Scientist: What is the target?

Colleague: A DUF3717 domain-containing protein from Burkholderiaceae, or possibly one domain of it. The site is mostly helical, mixing hydrophobic and charged side chains.

Scientist: The target sequence is: MTVYTIEQVEAAINYWRVHDATGEDAALCASARVLADVYGLMIYHHASSVSAGTFTAEQLRAVEVGLTQAAQSSGH

The starting antibody Fv, its heavy (HC) and light (LC) chains each numbered sequentially, is: VH: QVQLVQSGAEVKKPGSSVKVSCKASGYISTRSVSNWVRQAPGQGLEWMGWIQAKFGGTYYNPKFKGRVTITADKSTSTAYMELSSLRSEDTAVYYCARDSEDDTLVYWGQGTTVTVSS VL: DIVMTQSPDSLAVSLGERATINCRSSQSLYNGYGKTYLEWYQQKPGQPPKLLIYKASTRASGVPDRFSGSGSGTDFTLTISSLQAEDVAVYYCFHTLFNDFTFGGGTKVEIK

The two are predicted to dock like this:
């Protein structure tokens, strides 16, 4: 069962904020926005991790792409 | 301790908008979530939405059909809730609530009475 | 959407007696991974709500131990073991399992 840490969710959000900046003031792009829903709930619950099984398909795609790209840019 | 202080009472006409502020004093977490809840006279509590401070992400109760907008100003530790296209059934006390860093406490504002009448 | 149903709508209990308030959700509030996201709030007249219980059974800071939460899945109970005069209030259950946070309709507790 895939589990993402809050730091991984943050990293994925940060990837999308940088990579897909749409130009709107304070606006999040679509991929960052769907992960922000996950993040907000984790913060409210004081959760350090979340299961991929709780994600929508859009959230799952966003987190998987964001983490894959973050891992590649860290020089792996 | 954190105190949440809300803006004062408002009397509004149908069709107009209201923007309620909620200012935190004392320590606040950059990861906190601010919720907005309302209560019509003699009625129960109704959750309106939240904003997450770090990324500005929001989530809204679809009952309001896009009439609610929640924002935050980190430099002043203030959250805002704006409700547009006001109707008489929007007459209520509007509360802000903010989670604490440990999950043993939730801070609440004093409430802001909004009256919608002709 | 998760519907939250409280019963009874109102309850009269003698001082020192037990008060029992029920909350039922239309879906399980268990997250599948060890947590149940049900909260209980107390609201006294003219005051904002106050958190009593979170994660179904954990008392919030400063809440007297006569307040306890129990239940799991879809059925939850708030118990006041020995009702005090200051416990006259409306009590709300509140789910936070998904982003569609929802209050129950409330239960008014009065002294008989």
């Amino acid at each position: 069962m895939t589990v993402y840490t809050i730091e991984q969710v943050e990293a994925a959000i940060n990837y999308w904020r940088v990579h897909d900046a749409t130009g709107e003031d304070a606006a999040l792009c679509a991929s960052a926005r769907v992960l922000a829903d996950v993040y907000g709930l984790m913060i409210y619950h004081h959760a350090s991790s979340v299961s991929a099984g709780t994600f929508t398909a859009e959230q799952l795609r966003a987190v998987e792409v964001g983490l894959t790209q973050a891992a590649q840019s860290s020089g792996h | 301790q954190v105190q949440l202080v809300q803006s004062g009472a408002e009397v509004k006409k149908p069709g107009s908008s209201v923007k309620v502020s909620c200012k935190a004093s004392g320590y606040i977490s950059t990861r906190s979530v601010s919720n907005w809840v309302r209560q019509a006279p003699g009625q129960g509590l109704e959750w309106m939405g939240w904003i997450q401070a770090k990324f500005g992400g929001t989530y809204y109760n679809p009952k309001f059909k896009g009439r609610v907008t929640i924002t935050a100003d980190k430099s002043t530790s203030t959250a805002y809730m704006e409700l547009s296209s006001l109707r008489s059934e929007d007459t209520a006390v509007y509360y802000c609530a903010r989670d604490s860093e440990d999950d043993t406490l939730v801070y609440w504002g004093q409430g802001t009475t909004v009256t919608v009448s002709s | 959407d998760i519907v939250m149903t409280q019963s009874p709508d109102s309850l009269a209990v003698s001082l020192g007696e037990r008060a029992t308030i029920n909350c039922r959700s239309s879906q399980s509030l268990y997250n599948g991974y060890g947590k149940t996201y049900l909260e209980w709030y107390q609201q006294k007249p003219g005051q904002p709500p106050k958190l009593l219980i979170y994660k179904a059974s954990t008392r919030a800071s400063g809440v007297p131990d006569r307040f306890s939460g129990s239940g799991s899945g879809t059925d939850f109970t708030l118990t006041i073991s020995s009702l005090q005069a200051e416990d006259v209030a409306v009590y709300y259950c509140f789910h936070t399992l998904f982003n569609d946070f929802t209050f129950g309709g409330g239960t008014k507790v009065e002294i008989k």

Colleague: The target's stretch from Asp37 to His46 meets both chains, while Glu10 through Arg17 face HC. All structures and binding outcomes here are predictions, with no measurements behind them. Each trial is compared with the parent sequence, the best design so far.

Scientist: Do HC V33R and F55R make this a better binder?

Colleague: No, a far worse one is predicted. In the parent sequence, HC Val33 rests against target Gly40 and Ile43, and HC Phe55 covers target Glu10, Ile13, Asn14, Arg17 and Tyr39. The variant has no reliable pose. Long, charged arginines may fit these surfaces poorly, but neither can be blamed individually.

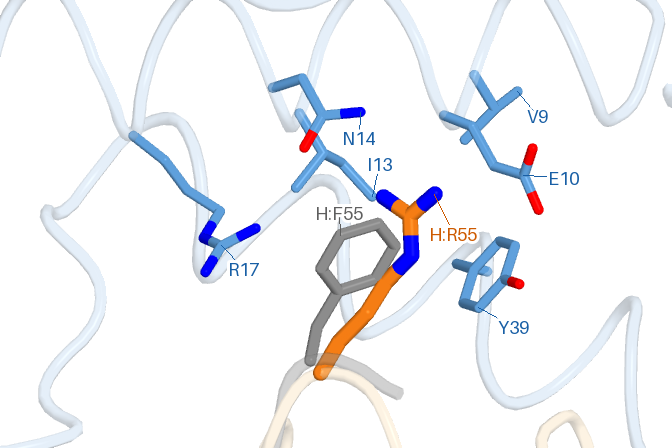
HC F55R overlaid on the parent pose near target Glu10, Ile13, Arg17 and Tyr39, with the old side chain gray, the new orange and target residues blue. Only one of the repeated predictions is pictured each time, with dashes for its possible hydrogen bonds; a bond that most other predictions lack is treated as absent in the text.

Scientist: How's binding affected by LC Y37F with L97I?

Colleague: Negatively, by prediction. LC Phe37 lies against target His45 as the tyrosine does. LC Leu97 grazes target Leu41 and His45, and isoleucine grazes only Leu41. These small differences don't show whether the lost hydroxyl or the altered branching matters.

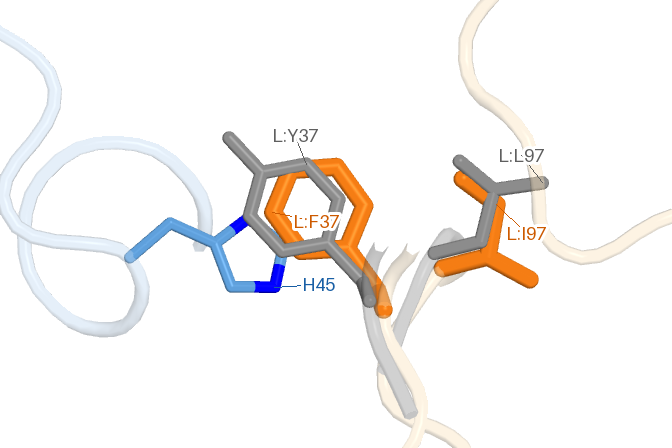
LC Y37F and L97I with target His45.

Scientist: Up, down or flat: what does LC Y37S do to binding?

Colleague: Sharply down, in the model. This CDR-L1 serine hydrogen-bonds to target His45 but gives up the ring's packing, and LC Tyr33 shifts its contacts. A small polar group seems a poor substitute for an aromatic face.

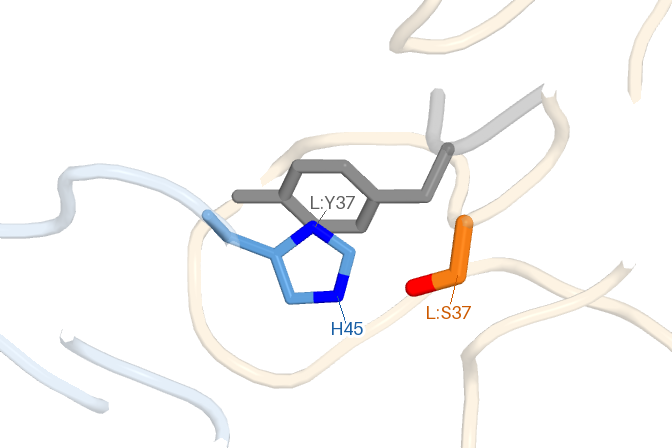
LC Y37S with target His45.

Scientist: True or false: HC T104P would boost affinity.

Colleague: True, predicted affinity goes up, and this becomes the parent sequence. The CDR-H3 threonine has no lasting target contact, whereas proline and neighboring HC Leu105 both press against target Tyr44. LC Asn99 gains a hydrogen bond to target Asp37's backbone, though LC Lys55 loses its bond to His45's. Proline may stiffen the loop while offering Tyr44 a nonpolar surface.

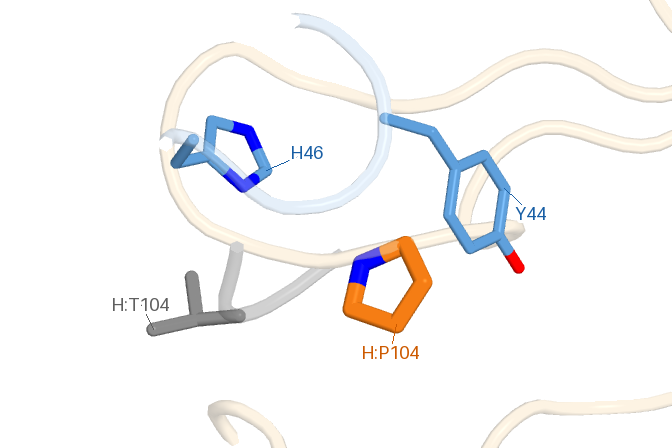
HC T104P near target Tyr44 and His46, with the old binder overlaid on the new pose.

Scientist: Assess whether LC T96F damages binding.

Colleague: It does; predicted binding suffers badly. LC Thr96, in CDR-L3, nestles against target Tyr44 and hydrogen-bonds to His45 through both backbone and side chain. Phenylalanine yields no dependable pose, perhaps because it is bulky and lacks the hydroxyl.

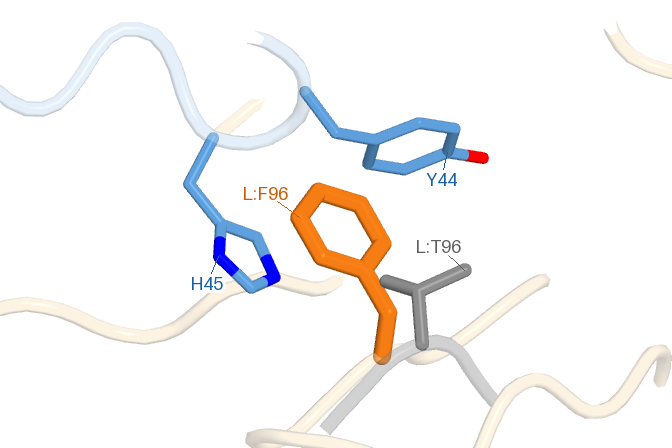
LC T96F with target Tyr44 and His45.

Scientist: Do HC D102T and LC E39Y improve the binder?

Colleague: No, it's predicted to be much worse, and its placement is uncertain. HC Asp102 only brushes target His46, but LC Glu39 contacts and hydrogen-bonds to target Tyr44. Replacing that compact acceptor with a ring is the likelier problem, though the pairing leaves this unproven.

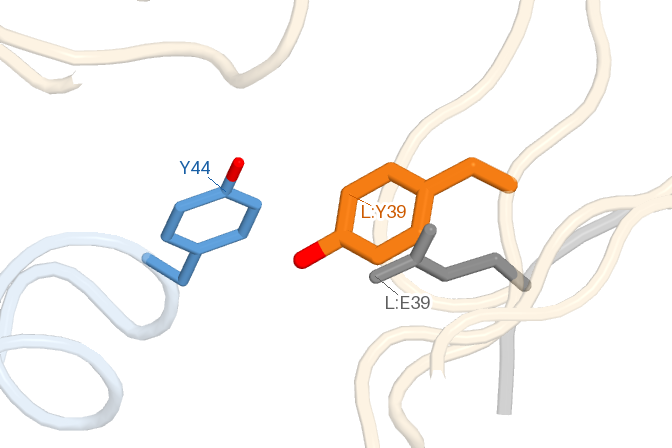
LC E39Y with target Tyr44.

Scientist: How does binding respond to LC L97D?

Colleague: Very negatively, in the prediction. Leucine's slight contact with target Leu41 disappears, and aspartate just skims His45. HC Tyr59 and LC Asn99 both lose their contacts with target Asp37. The new charge may unsettle CDR-L3 or be repelled by that acidic residue.

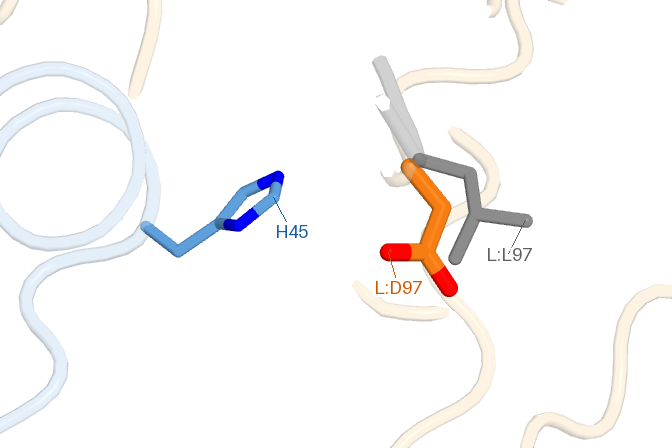
LC L97D with target His45.

Scientist: Up, down or flat for HC V33S with D103F?

Colleague: Down, as modelled. Serine gives up valine's packing on target Gly40 and Ile43 and only grazes Tyr44. HC Phe103 makes a backbone hydrogen bond to target His46, which aspartate scarcely reaches. Lost hydrophobic contact could outweigh that gain, but the mutations aren't separated.

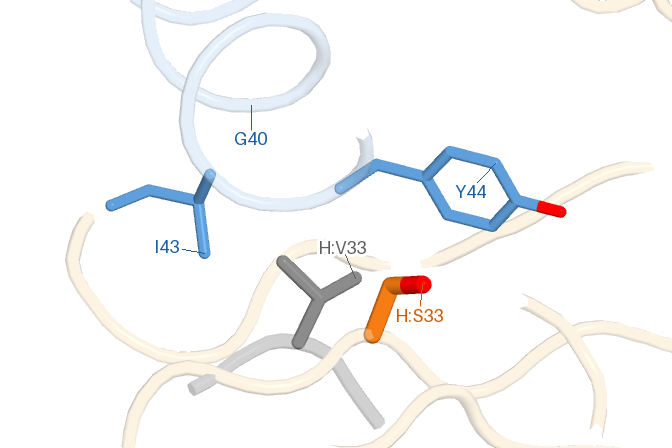
HC V33S with target Gly40, Ile43 and Tyr44.

Scientist: True or false: HC F55N raises affinity.

Colleague: False; predicted affinity stays about level, so the parent sequence stands. Asparagine keeps none of this CDR-H2 ring's contacts, and the pose shifts. HC Arg31 loses its salt bridge to target Glu10, while HC Val33 and Asn35 engage target Tyr44. Those gains may compensate, making the broad phenylalanine contact less essential than it looks.

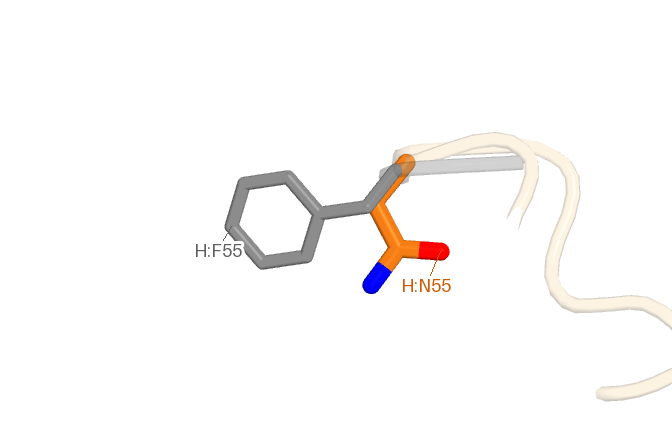
HC F55N, with the old binder overlaid on the new pose and no target residue near enough to draw.

Scientist: Assess whether HC S32Y with LC F98E harms binding.

Colleague: It doesn't; predicted binding improves, and both join the parent sequence. Before and after, HC position 32 only brushes target Ile43, and LC position 98 target Leu41. Their neighbors gain, however: HC Val33 meets target Tyr44, and LC Asn99 meets Leu41. The effect may be indirect, through loop positioning, and neither mutation can be credited alone.

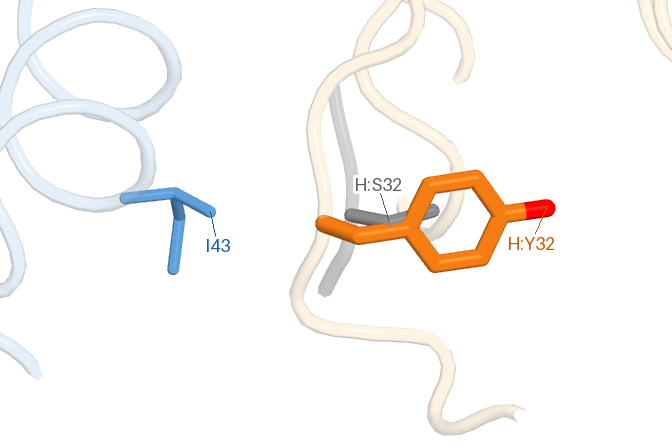
HC S32Y with target Ile43.

Scientist: Does LC T96F make this parent sequence a better binder?

Colleague: No, a far worse one again, by prediction. This time there is a pose, with phenylalanine against target Tyr44 and His45, but threonine's hydrogen bonds to His45 are gone. HC Ser100 also loses its backbone bond to target His46. Nonpolar bulk apparently cannot replace that polar fit.

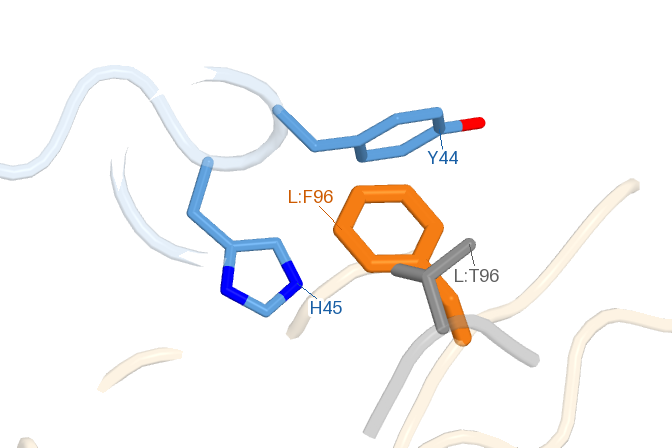
LC T96F with target Tyr44 and His45.

Scientist: How's binding affected by HC E101H with LC G32I?

Colleague: The predicted effect is negative. HC His101 keeps glutamate's backbone bond to target His46, adds a bond to Ala47's backbone, and packs against both, plus Ile6 and Ile43. LC position 32 has no stable contact either way. Meanwhile HC Arg31 leaves target Ile43, and HC Val33 and Gln52 leave Gly40. Histidine's gains may come at their expense, though the isoleucine could also contribute.

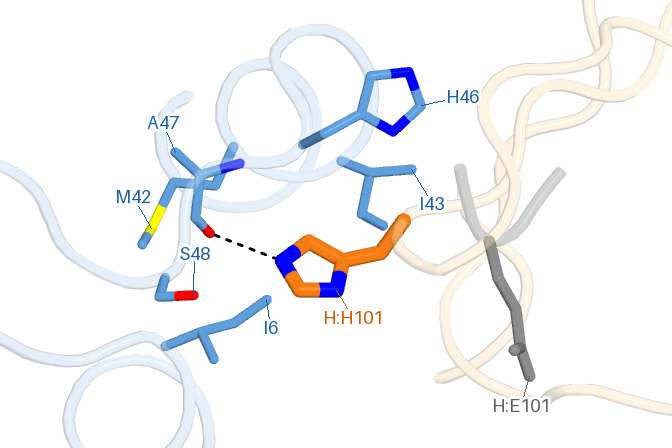
HC E101H near target Ile6, Ile43, His46 and Ala47, with the old binder overlaid on the new pose.

Scientist: Up, down or flat with LC Y33F and T96F?

Colleague: Far down, the model says. LC Tyr33 lies against target Met1, Ser51 and Thr54; phenylalanine instead meets Leu41, Met42, His45, Ala47 and Val50. LC Phe96 again lacks the His45 hydrogen bonds. T96F alone is enough for a large drop, so Y33F's own effect is unclear.

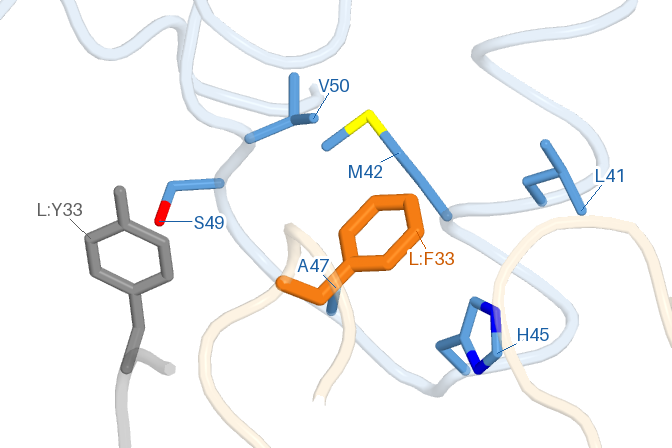
LC Y33F near target Leu41, Met42, His45 and Val50, with the old binder overlaid on the new pose.

Scientist: True or false: HC E101H with LC L97D would boost affinity.

Colleague: False; predicted affinity falls steeply. HC His101 makes the same added contacts, with the same losses elsewhere at target Gly40 and Ile43. LC Asp97 merely grazes target Leu41. Given its earlier result, aspartate probably drives much of the drop.

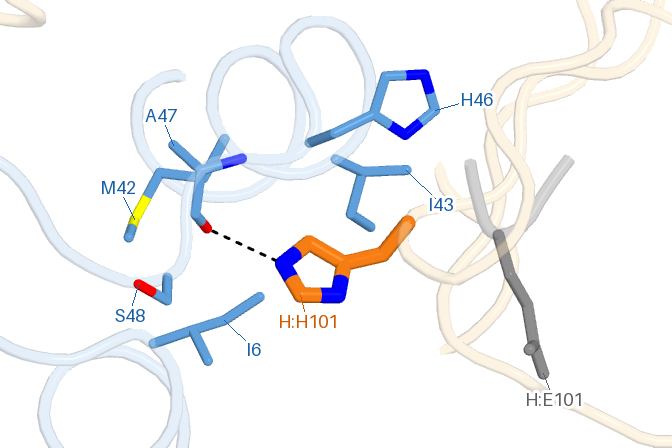
HC E101H near target Ile6, Ile43, His46 and Ala47, with the old binder overlaid on the new pose.

Scientist: Assess whether LC L97D alone damages this parent sequence's binding.

Colleague: It does; modelled binding suffers greatly. Aspartate only skims target His45, while HC Val33, Tyr59 and Pro104 lose their packing on target Gly40, Asp37 and Tyr44, respectively. Leucine's value may lie in supporting the interface, since it hardly touches the target itself.

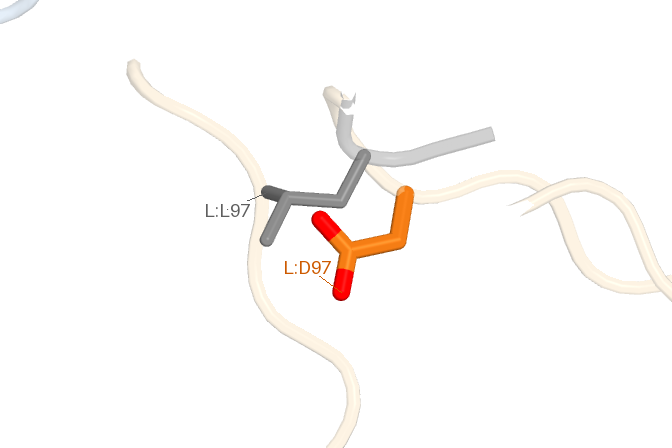
LC L97D, with no target residue near enough to draw.

Scientist: Which design is best overall?

Colleague: The one carrying HC S32Y, HC T104P and LC F98E. It is predicted to bind far better than the start, with a confidently modelled interface.

Its sequence is: VH: QVQLVQSGAEVKKPGSSVKVSCKASGYISTRYVSNWVRQAPGQGLEWMGWIQAKFGGTYYNPKFKGRVTITADKSTSTAYMELSSLRSEDTAVYYCARDSEDDPLVYWGQGTTVTVSS VL: DIVMTQSPDSLAVSLGERATINCRSSQSLYNGYGKTYLEWYQQKPGQPPKLLIYKASTRASGVPDRFSGSGSGTDFTLTISSLQAEDVAVYYCFHTLENDFTFGGGTKVEIK

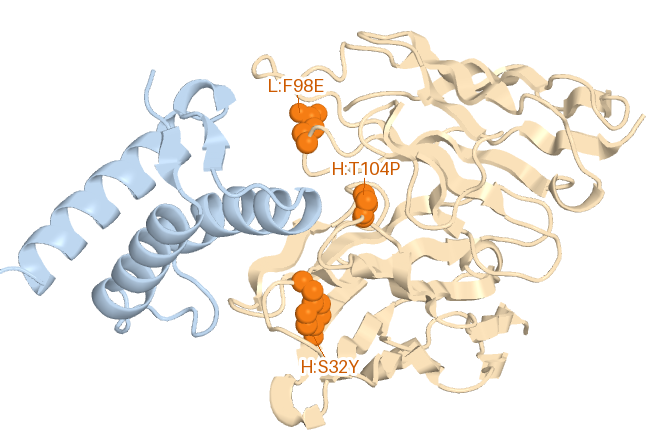
The final complex, with the target pale blue, the binder pale orange and the mutated side chains as orange spheres.

Scientist: So what does this target want from a binder?

Colleague: The predictions favor a close fit around target Tyr44 and His45. Tyr44 takes nonpolar packing from HC Val33, Pro104 and Leu105 and LC Phe101, plus a hydrogen bond from LC Glu39. His45 suits small, polar LC Thr96 and aromatic LC Tyr37. They also favor keeping HC Val33 against target Gly40 and Ile43, and leucine at LC position 97.

At the edge, HC Arg31 and Lys54 pair with target Glu10, although the Arg31 bridge and HC Phe55's ring can be lost without a clear penalty when the pose adjusts. The predictions argue against a bulky ring at LC 96, serine at LC 37, aspartate at LC 97, and new contacts that displace the existing fit.